Interviewer: Which surface does this minibinder cover? The target is a bacterial NadR/Ttd14 AAA domain-containing protein.

Target: MAGNLKVGVVGACGTGKSELVTRLKKRGIDAHHIAQEHSYTPHMWQIVTNPDILIYLKVSFNVSLERKNFNLTFDEFNEQLQRLRHAEAHADLIINTDSLTPDEVFEDVMTSLLEI

Starting binder: SSERIEKLQSKLEDAKEYFNFILENIDDVQALPHVLIDVKIHFQDFMEFLKEVRAEVSEEDKEALRKLDEIEKEMIEIFQKTEKAILEQMAAQ

The predicted pose of the binder on its target:
């Protein structure tokens, strides 16, 4: 029963959502990548996935640009943030990824999940 | 125009990520008609941008035109797959 919690991961481009989900799945966690940053509907994450635990990964524009390369404009990044506002407000866990490696993000998430 | 085609390719990858997210969760989706509308608007916006970029490309630039055709084909394919899945799920409920 306790191992059946659905975990959803949201965040703008360059936050490492897929990296985190992959690592969580390897630990037997029911983790889902949620593409909320591309939805015109603020609560699409609830409509489509409705996770028990929502993890919001934060990133600054400059770090996002460095991780994903030169295709992202500042206006496009801010549009993604607007699409994510509802999910951010409902997140159970918010992690700023700017200065963290994928392994450090994973360890922080695992520690936090044990405390929830 | 080369920069605009590259942007269009990037938007195609974004659309694929979004549509695949819906497809992967299709059995759990609530409010399927709302999701269908969102998907259709995404498709429409993409096709409008593609039309603009295509209008900027010379008829002589065969490589650019071929790239645009490939992008258009991929977008139509993922949209049709996603729309079909949503409609089938709606009919099953």

Designer: Two binder helices and their connecting loop cover mainly target residues H33 to V48, a stretch mixing polar groups with hydrophobic side chains. Every structure and outcome here is a computed prediction, with no binding measured. Each round is compared with the template, the best design so far.

Interviewer: Does the first mutation, F21S, impair binding?

Designer: Yes, predicted binding falls sharply. F21, on binder helix 1, rests against target I34, A35 and V48. Serine only grazes that hydrophobic patch, probably leaving it poorly covered.

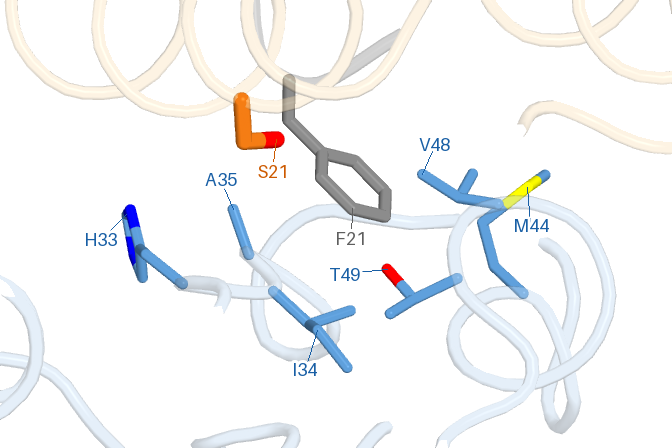
F21S near target I34, A35 and V48, with the old side chain gray, the new orange and target residues blue. Only one of the repeated predictions is pictured each time, with dashes for its possible hydrogen bonds; the discussion ignores those that don't recur across predictions.

Interviewer: Could E17R with F21Q boost affinity?

Designer: No, it likely reduces it greatly. E17, also on helix 1, hydrogen-bonds to target H33 and H38, whereas arginine keeps only H33. Glutamine bonds to target T49 and the A35 backbone but puts a polar group on the hydrophobic patch. Either mutation could be responsible.

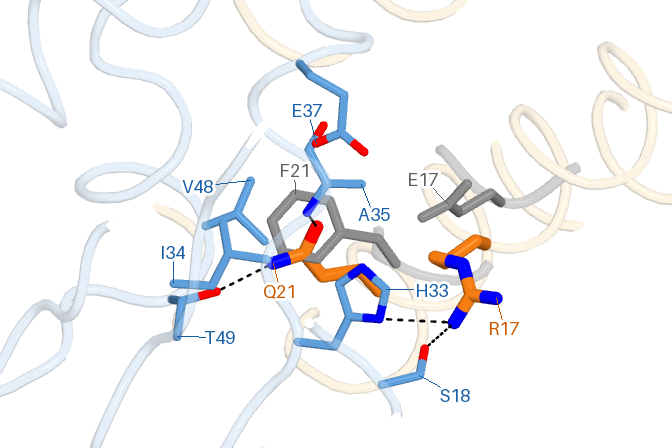
E17R and F21Q with target H33, I34, A35, V48 and T49.

Interviewer: Is the D38Y variant predicted to bind more strongly?

Designer: No, far more weakly. From helix 2, D38 hydrogen-bonds to target S39, T41 and the backbone of Y40 and T41. Tyrosine yields no reliable placement of the binder, plausibly because a bulky ring cannot reproduce the carboxylate's network.

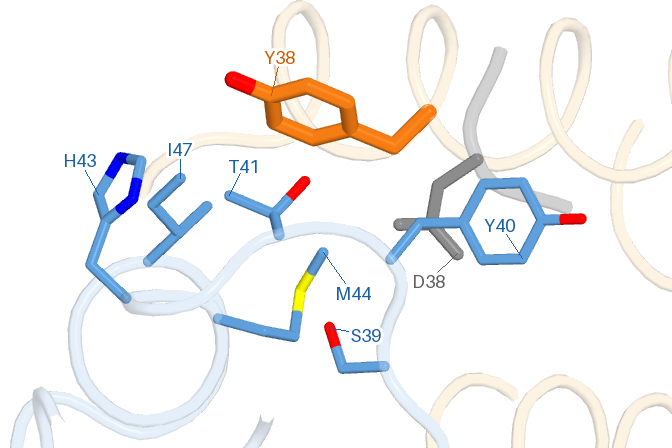
D38Y with target S39, Y40, T41 and M44.

Interviewer: Quick sanity check on I41F: gain, loss, or wash?

Designer: A predicted wash. Both side chains lean from helix 2 against target Y40, and the aromatic ring brings no evident benefit.

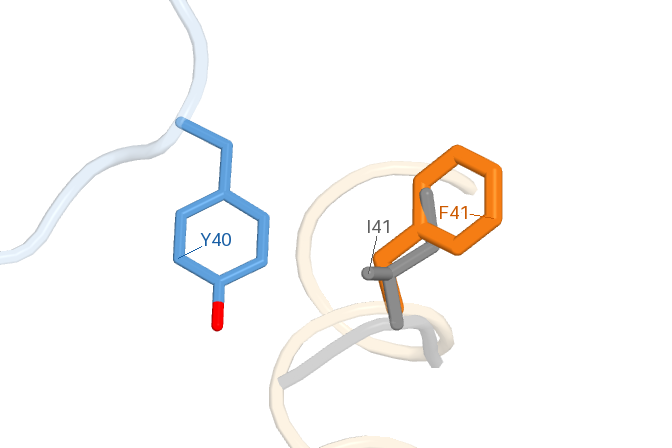
I41F beside target Y40.

Interviewer: Do K7N, D14T, Y18N and Q30I together impair binding?

Designer: Yes, severely, in the prediction. On helix 1, K7 forms a salt bridge with target E76, D14 touches target H38, and Y18 contacts target H38 and S39. In the loop, Q30 makes a backbone hydrogen bond with target I47. The variant has no dependable pose, so the loss cannot be traced to one mutation.

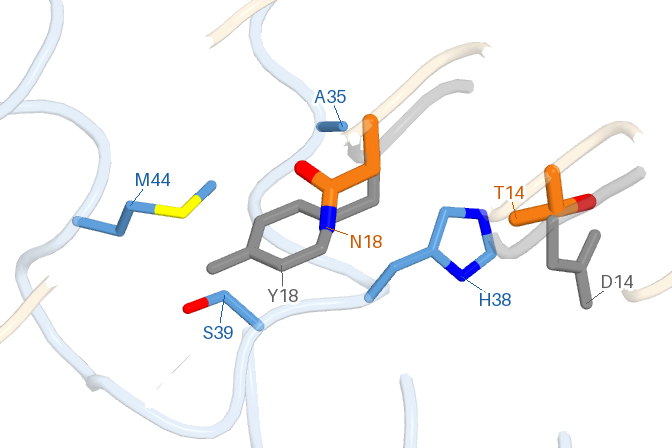
Y18N and D14T near target H38 and S39.

Interviewer: Could A31V with D38N strengthen binding?

Designer: No, it likely weakens it greatly, and the binder's position becomes uncertain. A31, in the loop, only brushes target I47. Asparagine keeps the size of D38 but loses its charge, which may weaken the bonds around target T41, though valine could contribute.

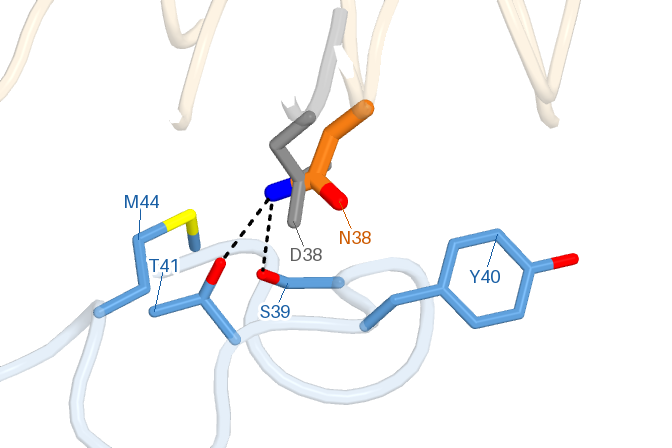
D38N with target S39, Y40 and T41.

Interviewer: Is the variant with D14Y, E17M, F21V and D45N predicted to bind more strongly?

Designer: No, much more weakly, with no trustworthy pose. It alters the contacts to both target histidines, H33 and H38, shrinks the side chain on the hydrophobic patch, and neutralizes helix 2's D45, a hydrogen-bond partner of target Y40. These effects cannot be separated.

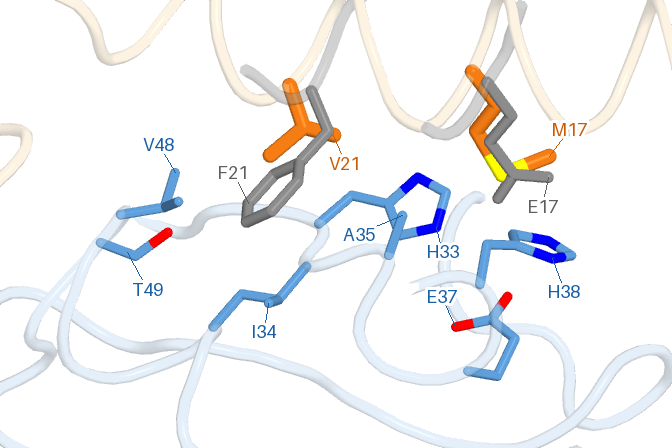
E17M and F21V near target H33, I34, H38 and V48.

Interviewer: And D14S alone: gain, loss, or wash?

Designer: A predicted loss. Aspartate sits against target H38, while serine hardly reaches it, suggesting that side-chain length matters here.

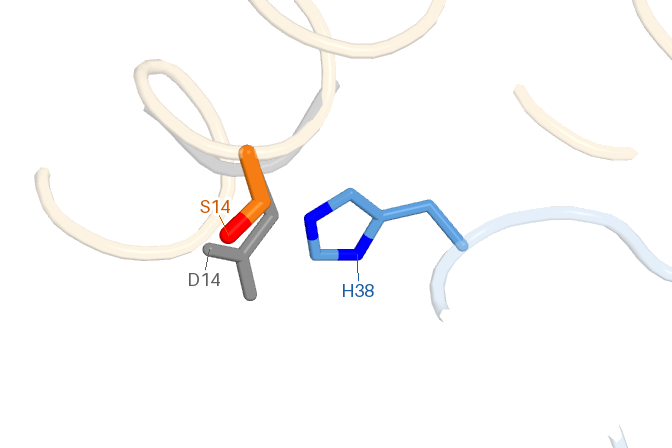
D14S beside target H38.

Interviewer: Does E6Q with D38N impair binding?

Designer: Yes, predicted binding drops steeply, without a convincing pose. E6, on helix 1, only skims target F70 and N71. Two large losses now share D38N, which points toward the missing carboxylate, although that mutation never appears alone.

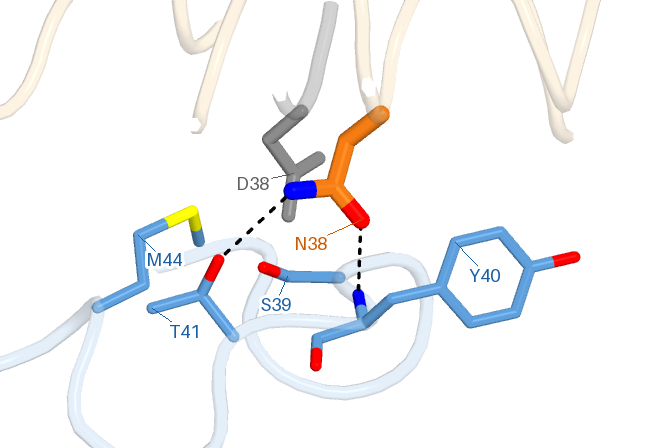
D38N near target S39, Y40, T41 and M44.

Interviewer: Could E17T with F21G boost affinity?

Designer: No, it likely reduces it. Threonine touches target H33 but loses both histidine hydrogen bonds, and glycine leaves just a trace of contact with target V48. The contacts do not explain why this costs less than F21S.

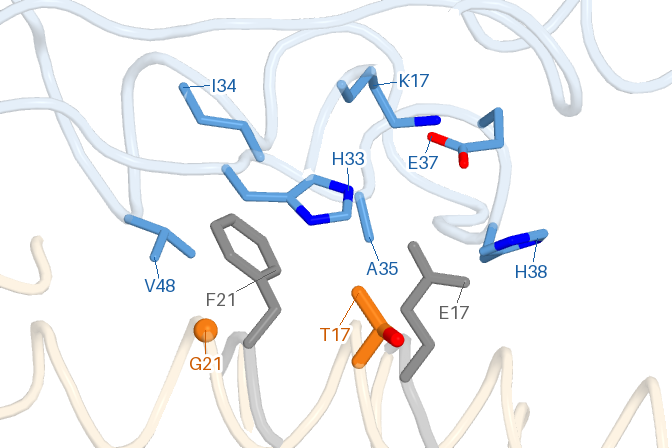
E17T and F21G with target H33, H38 and V48.

Interviewer: Is the I41K variant predicted to bind more strongly?

Designer: Yes, it appears to, and it becomes the template. Lysine lies against target Y40 as isoleucine does, while binder K11 loses its salt bridge to target E76. An amine can interact favorably with an aromatic ring, but the contacts themselves leave the gain unexplained.

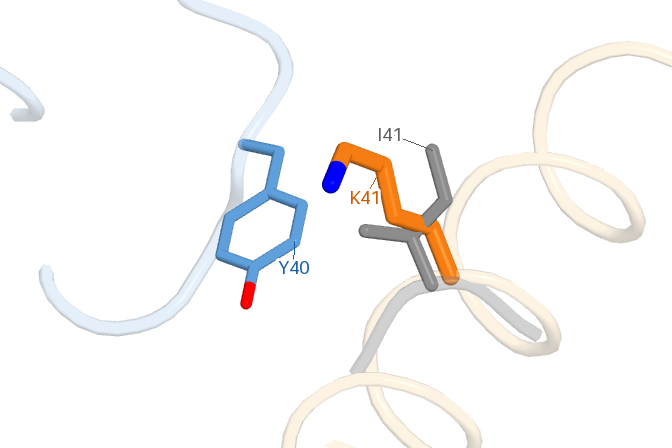
I41K beside target Y40.

Interviewer: What about H42I: gain, loss, or wash?

Designer: A large predicted loss. H42, on helix 2, touches target Y40 and hydrogen-bonds to the target H38 backbone. Isoleucine keeps only the Y40 contact. Binder E17 also loses target H33, and binder D28 its salt bridge to target K6. Despite new packing on target M44 and I47, a polar ring seems to suit this position better.

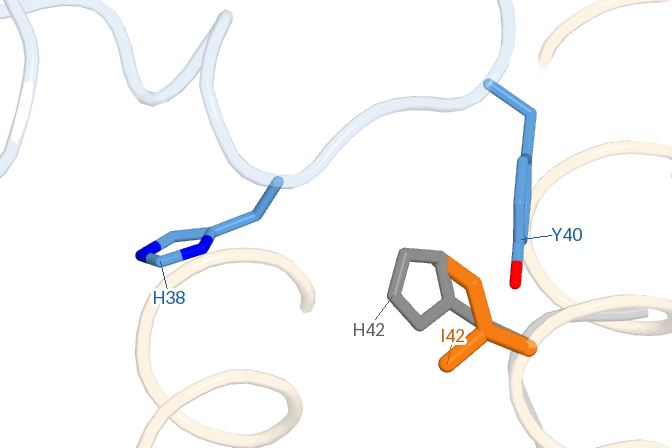
H42I with target H38 and Y40.

Interviewer: Does Y18L impair binding?

Designer: No, predicted binding stays about level, and the template keeps tyrosine. Leucine still fits against target H38 and S39 but cannot hydrogen-bond to S39, so that bond appears dispensable.

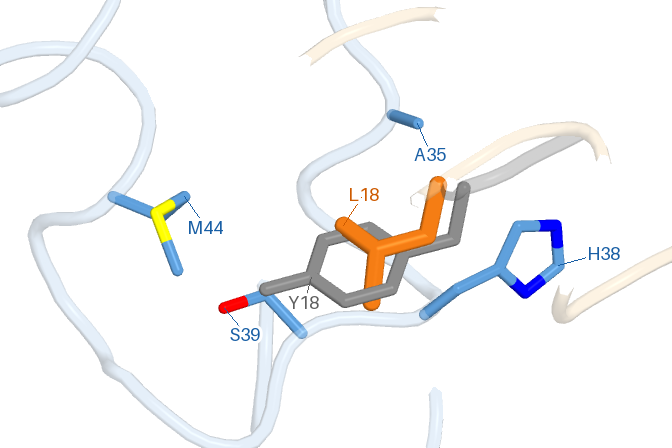
Y18L with target H38 and S39.

Interviewer: Could F21H strengthen binding?

Designer: No, it likely weakens it greatly. Histidine still meets target I34 and V48 and adds hydrogen bonds to target T49 and the H33 backbone. However, its packing on target A35 goes, as does the salt bridge to target K6. Polar bonds seem a poor substitute for phenylalanine's hydrophobic face.

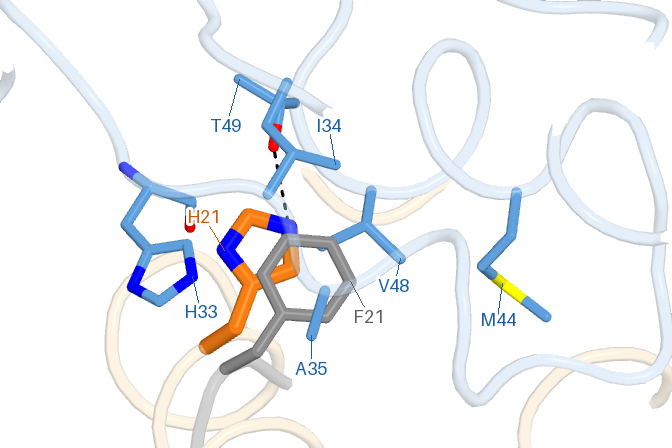
F21H with target H33, I34, A35, V48 and T49.

Interviewer: Is the variant with D38E and H42Y predicted to bind more strongly?

Designer: Yes, it appears stronger, and both mutations enter the template. Glutamate keeps the carboxylate's bonds to target T41 and the nearby backbone, adds one to target S39 that the I41K template lacks, and packs against target Y40. Tyrosine also touches Y40, though the bond to the target H38 backbone is absent here. Neither mutation can take sole credit.

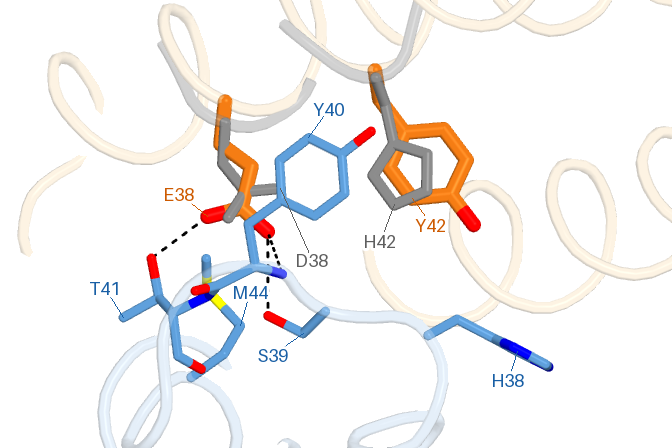
D38E and H42Y with target H38, S39, Y40 and T41.

Interviewer: Quick check on K7D, E17Y, A31M and E38F: gain, loss, or wash?

Designer: A large predicted loss, with the binder in a different pose. D7 loses the salt bridge to target E76. Y17 leaves target H33 and H38 for K6, H32 and T49, while M31 meets target T41, H43 and I47. F38 trades the hydrogen-bond network for packing on target A35, M44 and V48. The new contacts apparently cannot replace the lost polar anchors.

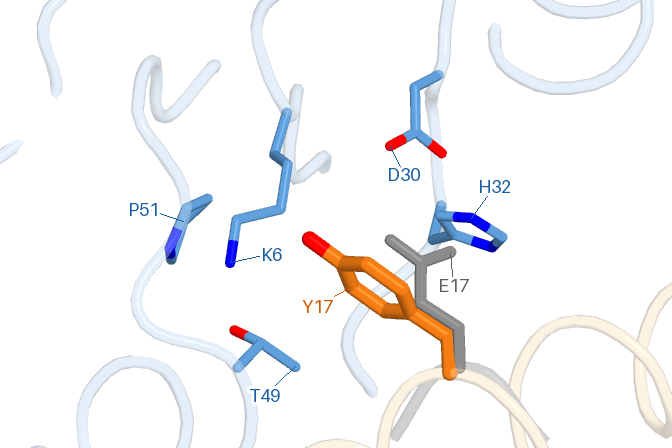
E17Y near target K6, H32 and T49, with the old binder laid onto the new pose.

Interviewer: Do D14N, A31D, H34F and L50A together impair binding?

Designer: No, they improve predicted binding, and all four are kept. On helix 2, H34 hydrogen-bonds to target T41, whereas phenylalanine nestles against target T41, M44 and I47. N14 still touches target H38, D31 only brushes target I47, and position 50 makes no lasting contact with either side chain. Binder E38 loses its bond to the target T41 backbone. The added hydrophobic packing is a plausible cause of the gain, but H34F is not isolated.

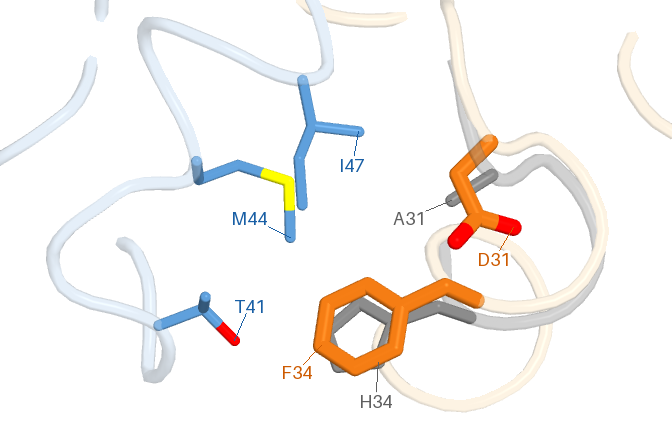
H34F and A31D with target T41, M44 and I47.

Interviewer: Which design comes out best overall?

Designer: That one, carrying D14N, A31D, H34F, D38E, I41K, H42Y and L50A. It is predicted to bind far better than the start, with a confidently modelled interface.

Final binder: SSERIEKLQSKLENAKEYFNFILENIDDVQDLPFVLIEVKKYFQDFMEFAKEVRAEVSEEDKEALRKLDEIEKEMIEIFQKTEKAILEQMAAQ

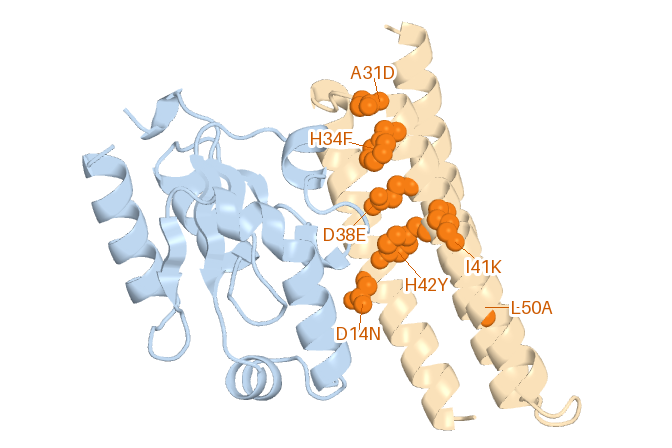
The final complex, with the target pale blue, the binder pale orange and side chains that differ from the start as orange spheres.

Interviewer: So what does this target want from a binder?

Designer: The predictions favor phenylalanine at binder position 21, covering target I34, A35 and V48, and a carboxylate at 38, bonding to target S39 through T41. Around target Y40, they favor lysine at 41 and a polar ring at 42, where tyrosine bonds to the target H38 backbone in the final model. Position 14 seems to need enough reach to touch target H38, while 18 accepts tyrosine or leucine. Phenylalanine at 34, over target M44 and I47, and glutamate at 17, beside target H33 and H38, belong to the best design, though neither position is varied alone.

The predictions argue against small or polar residues at 21, uncharged or aromatic ones at 38, serine at 14 and isoleucine at 42.